# Substitutions in a minibinder against a Corynebacterium sigma subunit

The target is an RNA polymerase sigma subunit from Corynebacterium, or possibly one domain of it.

Target sequence: MTAPSVTPSDAELLRRHLAGCTTSFTDLMGRHSGLLGWALHQAGVPVEDRQDVLQDGLLKIHRTAGTFRGADSAASWLHTIMRNTALTHLRDSRRRNDELARTVDLGERLRYLPDSRTVDAGRMVHRILLHEAVNQLHPGLRDVIVLTDVQDWSLRDTANHLGIPTGTVKSRRARAHRHLRACLAEAGVAPAVSGASLESSA

The starting design is an 80-residue minibinder: MFRRLVREIDAIIREQGREALRADPRMSAHEFNIPLLAIGTVAMERLAAENGYDDPPRLMRAIRRITREVVAAHRRRLAQ

Predicted starting complex, target first:
């Protein structure tokens, strides 16, 4: 606070915030306002809900700031928190709105159905191994597979959401699938995974 | 206590909003909204803890109302 640094890194702003600085969090959020707003827009959050969702995401960022582990940029971490907040909101809204349930495609309806399948030991092992394998993916591959295969987003919507070409989404999804199948085969687990059954990881 | 905390947060949000607009009078409504919600959220957490206030969701709703008003006024100015 003696001499101003012209451009502190995201990691620096988060450290100052955790140390009690009253302006560093606001500076960080302002720096990334475009990315945060884009996450809500691309997720399809209705305009009338955006204030609520944005505030929920900002609160999560504030409360979990101590979990950031990056050396410099927080952009990916911030985007993930805001995107997840938006997706949770949309899922909750659909559960409460029967009209939305009638207009949502089959994939979205299946996500809201109660899980009536009994969990067996084999499936639990597959889910644990798959979750760990997803966590080991490069963030770019992980983000693609979470949106496309866990949450059933179209390739186009995923591309728009992530700000990458659709061809890149396709290639990253294919690479993610190859990696996940290799991981399961290496562990001696029969491939039971289809593209639609992969778990997300944050 | 609630009304006092809301007044304190309101003042913080509006002061920060004026400072931001002085620096960038043509800031989009999206770009203006985010730092206002952020400062309100941090202020709320600190003030609630300092005063033992136990209903943060109520304060969060107040912050959204205040921010919406300030952003709406700015949105109207941009439309002129």

Every structure described here, and every gain, loss or lack of change in binding, is a computational estimate rather than a measurement.

The binder lays its second helix across a mostly helical face of the target. Binder I34 sits among target M29, S33, L36 and L54, and binder L37, A38, I39, T41 and V42 extend the packing over a surface that includes target F25, T26 and L59. Polar contacts flank this strip: binder N33 hydrogen-bonds to target Q51, binder E45 pairs with target R63, and binder R46 reaches the backbone of target C21. From the third helix, M60 and R64 meet the target around Q55.

Each design is built on, and compared with, the best one so far, called the template. The starting design is the first template.

## A38Y and R46V

Should A38Y and R46V be adopted, the target is predicted to be held far more weakly. In the template, the methyl group of A38 rests against target F25 and M29, while R46 touches target T22 and hydrogen-bonds to the C21 backbone. The variant cannot be placed reliably on the target. Tyrosine may be too bulky and valine too short, but their effects cannot be separated here. Neither is kept.

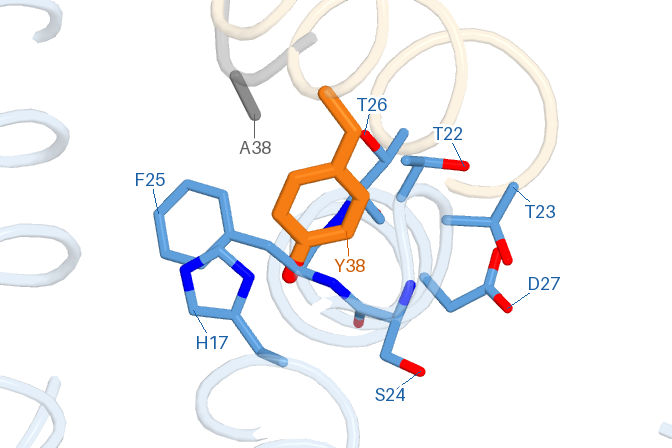
A38Y laid onto the template's pose near target F25 and T26, with the old side chain gray, the new one orange and target residues blue. Each close-up shows one of several predicted models, with close polar atoms joined by dashes; the description keeps to bonds found in a majority of the models.

## E45Q

The likely effect of E45Q is much weaker modelled binding. Glutamate lies against target L59 and H62 and forms a salt bridge with R63. Glutamine stays in this region and hydrogen-bonds to H62, but the salt bridge disappears and the binder shifts. The two side chains are similar in size, which points to the lost charge. The template keeps E45.

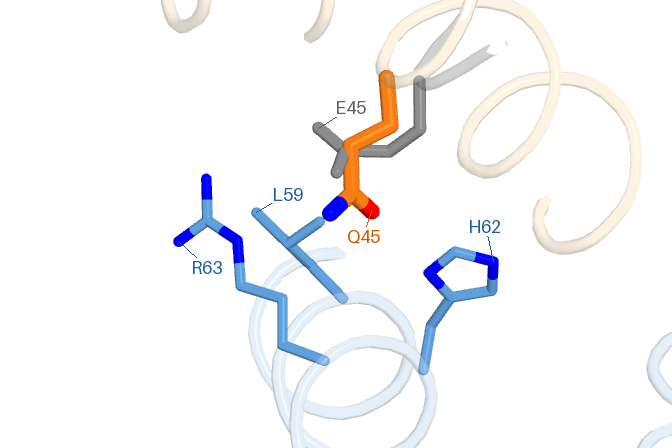
E45Q beside target L59, H62 and R63.

## I39N and R64H

Once I39N and R64H are introduced, the binder is expected to bind far more loosely. I39 packs against target T26, whereas asparagine only grazes T22 and T26. R64 forms a salt bridge with target D52 and a hydrogen bond with Q55; histidine instead hydrogen-bonds to Q51 and D52, in a shifted pose. Either substitution could be responsible, and both are set aside.

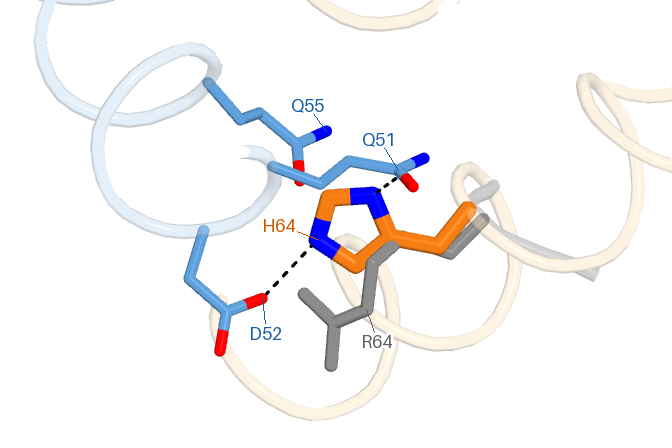
R64H near target Q51, D52 and Q55, with the old binder laid onto the new pose.

## I34L and T41K

In the computational screen, I34L with T41K is predicted to weaken binding greatly. I34 normally nestles by target M29 and L54, and T41 meets target L59, but this variant has no dependable pose. Leucine moves a branch point, and lysine brings a long, charged chain to a hydrophobic contact; either might spoil the fit. The template stands.

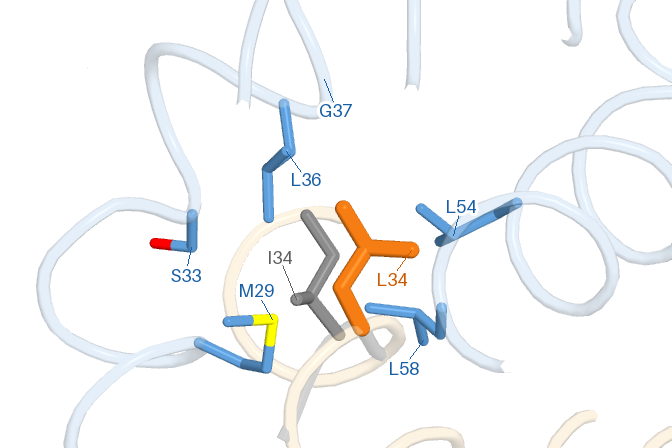
I34L laid onto the template's pose among target M29, S33, L36 and L54.

## R46L

Relative to the template, R46L makes the computed interaction far weaker. Leucine's side chain cannot donate arginine's hydrogen bond to the backbone of target C21. No trustworthy pose emerges, however, so the contacts cannot show whether that bond or some other property of arginine matters. R46 stays.

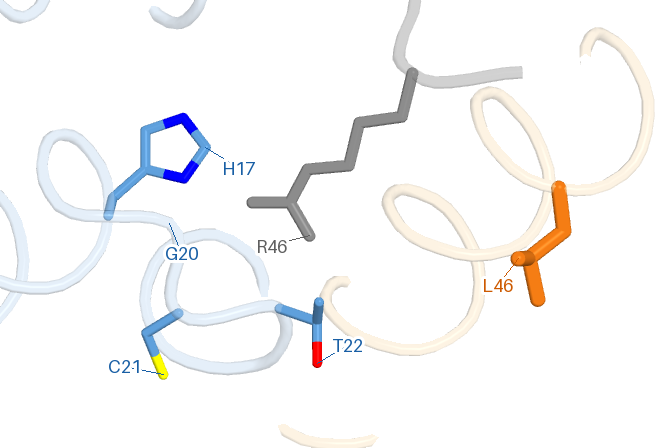
R46L laid onto the template's pose near target C21 and T22.

## L37V and R64P

Should L37V and R64P be adopted, the predicted hold on the target becomes far weaker. L37 lies against target Q51 and L54, and R64 engages target D52 and Q55; the variant finds no convincing placement. Valine has less reach, while proline removes the charge and may distort the binder's third helix. The pair is dropped.

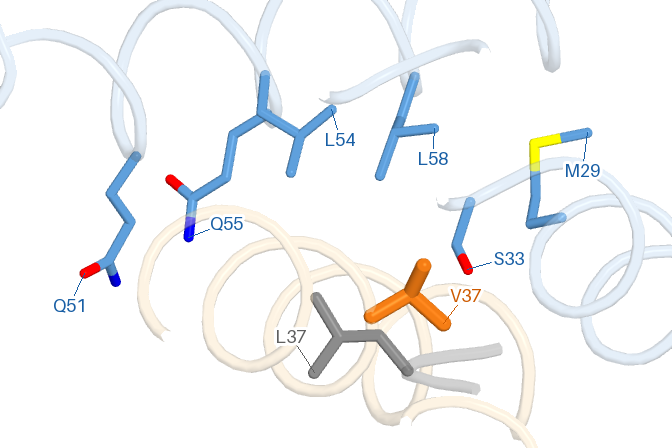
L37V near target Q51, L54, Q55 and L58.

## V42Y

The expected effect of V42Y is that binding gets much weaker. Valine fits against target H17 and F25, and with tyrosine the binder's position becomes uncertain. A plausible reading is that a large aromatic ring has too little room between the helices. The template retains V42.

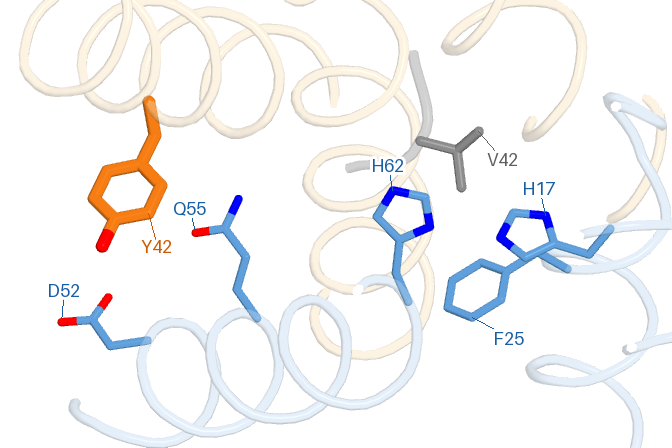
V42Y laid onto the template's pose near target H17, F25 and H62.

## L37A and R64L

With L37A and R64L in place, the binder is predicted to bind much more loosely. Alanine only brushes target Q51 and L54, where leucine packed. L64 still lies against target Q51, D52 and Q55, but without arginine's salt bridge or hydrogen bond. The binder shifts and loses packing on target L36 and H17. Both substitutions may contribute, and neither is carried forward.

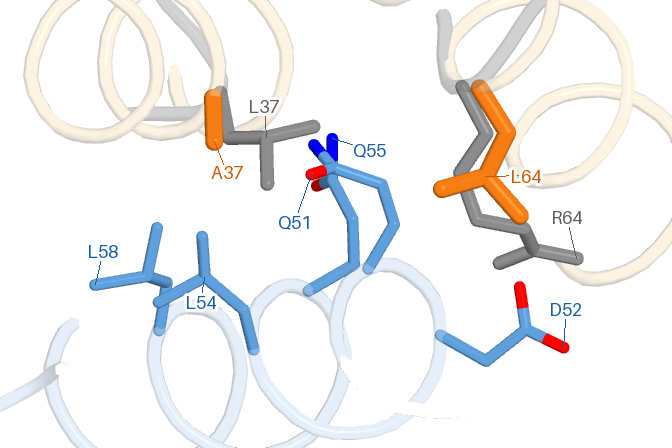
R64L and L37A beside target Q51, D52, L54, Q55 and L58.

## I34Q

The screen predicts that I34Q weakens binding sharply. Glutamine keeps contact with target S33 and L54 and adds a hydrogen bond to the S33 backbone, but gives up isoleucine's packing against M29 and L36. The new bond apparently does not repay what a long, flexible polar chain loses here. The template is unchanged.

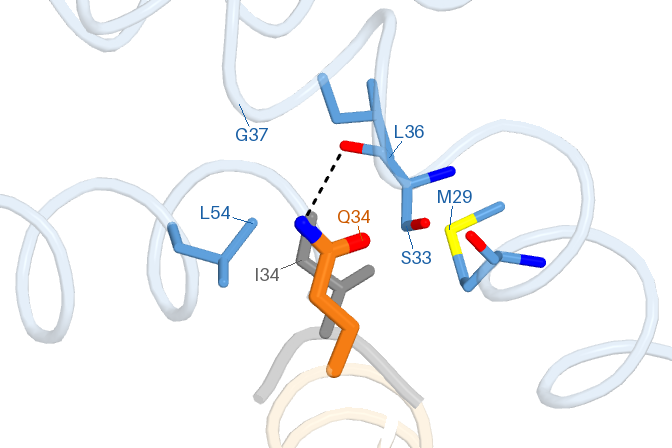
I34Q among target M29, S33, L36 and L54.

## R64K

Relative to the template, R64K makes the modelled interaction weaker. Lysine keeps the salt bridge to target D52 and adds one to D56, but the binder moves. Its F2 and R3 pick up contacts around target V125 and G122, while its M60 leaves target L59 and R46 loses its bond to target C21. Positive charge alone does not seem to define a good fit at this position, and R64 is retained.

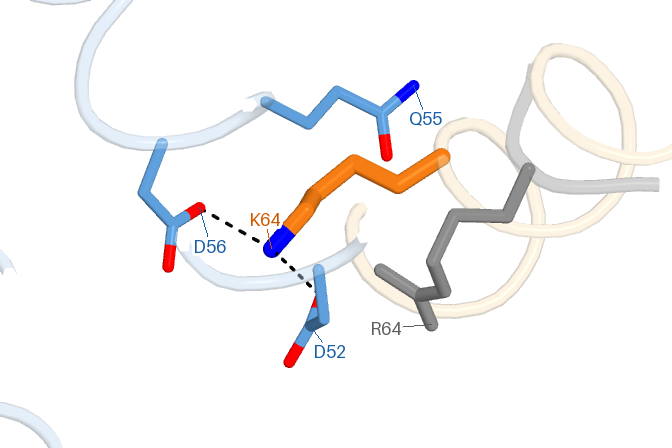
R64K near target D52, Q55 and D56, with the old binder laid onto the new pose.

## I34T

Should I34T be adopted, the target is predicted to be held more tightly. Threonine preserves packing against target M29 and S33 and lets go of L36 and L54 as the pose adjusts. The contacts alone do not explain the gain. Like isoleucine, and unlike glutamine, threonine branches at its beta carbon, so a smaller version of that shape may seat the helix better. The bond from binder R46 to target C21 also disappears, suggesting it is dispensable. This design becomes the template.

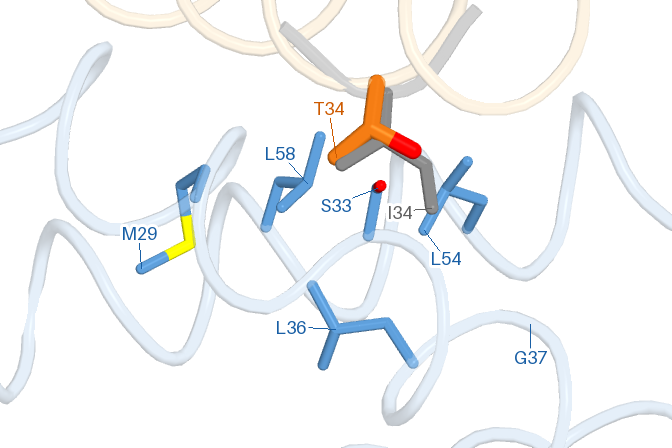
I34T among target M29, S33, L36 and L54.

## R64Y and R68Y

The likely effect of R64Y with R68Y is far weaker computed binding. R64 pairs with target D52, whereas R68, a turn further along the third helix, has no lasting target contact. The variant yields no reliable pose. Two bulky rings may fit poorly beside this polar patch, though their separate roles are unknown. The I34T template stays.

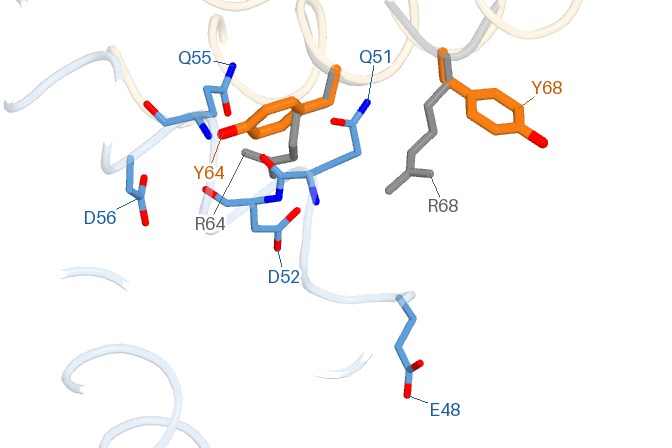
R64Y and R68Y laid onto the template's pose near target E48, D52 and D56.

## R64H

Once R64H alone is introduced, the binder is expected to bind about as before. Histidine touches target Q51 and trades the D52 salt bridge for a hydrogen bond. Its contact with target Q55 is lost, but the shifted pose brings binder T41 against target H62, perhaps compensating. This casts suspicion on I39N in the earlier pair, although that template differed at position 34. With no clear gain, R64 stays.

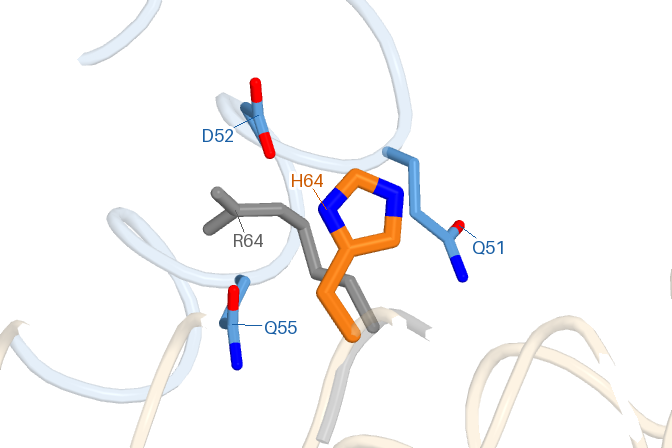
R64H beside target Q51, D52 and Q55.

## P35R and E45D

In the screen, P35R with E45D is predicted to strengthen binding. Proline touches only target G30; arginine also reaches T26 and forms a salt bridge with D27. Further along the second helix, aspartate preserves glutamate's packing and its salt bridge to target R63, and adds a hydrogen bond to H62. Binder E31 gains contact with target G30, while binder L37 loses target L58. Either substitution may supply the benefit, and both join I34T in the new template.

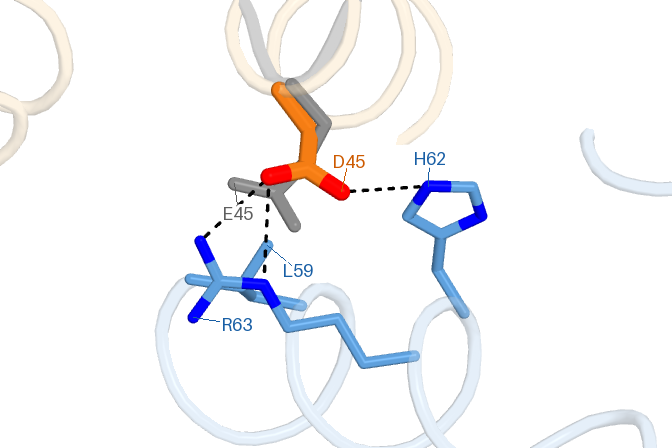
E45D near target L59, H62 and R63, with the old binder laid onto the new pose.

## T34Q and R61H

Relative to this template, T34Q with R61H makes the predicted interaction weaker. Glutamine again hydrogen-bonds to the backbone of target S33 and touches L54, but loses M29. Binder position 61, in the third helix, makes no steady contact with either side chain. The earlier I34Q result makes glutamine the likelier cause, without excluding R61H. Neither is kept.

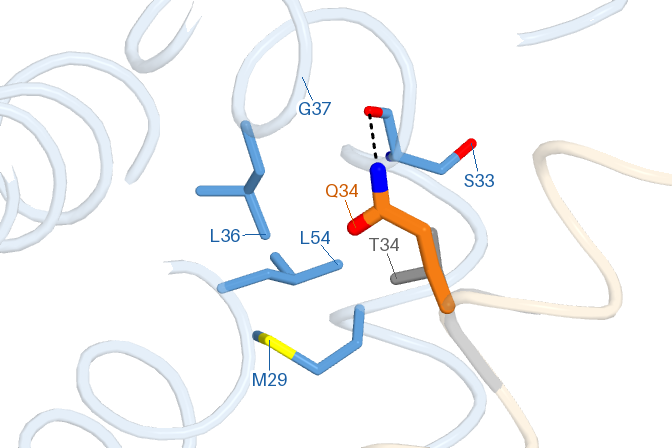
T34Q near target M29, S33 and L54, with the old binder laid onto the new pose.

## The final design

The best design overall carries I34T, P35R and E45D, and its predicted binding is far better than that of the start.

Final sequence: MFRRLVREIDAIIREQGREALRADPRMSAHEFNTRLLAIGTVAMDRLAAENGYDDPPRLMRAIRRITREVVAAHRRRLAQ

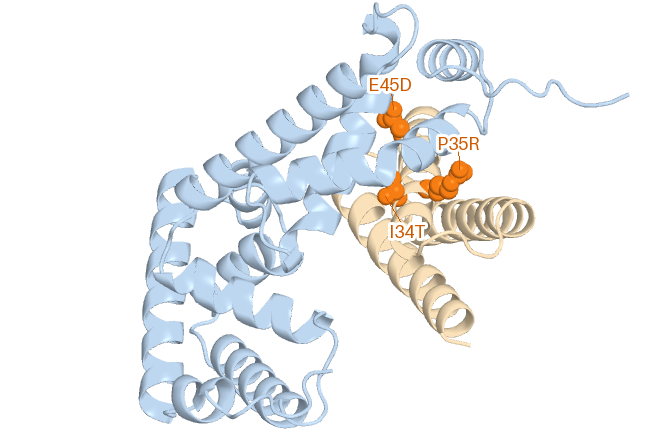
The final complex, with the target pale blue, the binder pale orange and the side chains of I34T, P35R and E45D as orange spheres.

## What this target wants from a binder

The predictions favor a second helix with a compact contact face: A38 and V42 against target F25, L37 against target L54, I39 against target T26, and T41 against target L59. At binder position 34 they favor a beta-branched residue that touches target M29, with threonine ahead of isoleucine.

Around this strip, they favor complementary polar groups. These are an acidic residue at binder position 45 facing target R63 and, tested only alongside E45D, arginine at 35 facing target D27. On the third helix, M60 rests against target Q55 and L59, and position 64 does best with arginine or histidine facing target D52. R46 is worth retaining, although it has no steady contact in the final interface.

The predictions argue against tyrosine at 42, glutamine at 34 or 45, leucine at 46 and lysine at 64. Bulk at 38, shorter chains at 37, asparagine at 39 and lysine at 41 are also suspect, though each appears only in a pair. An added hydrogen bond or salt bridge is best judged together with the packing it displaces.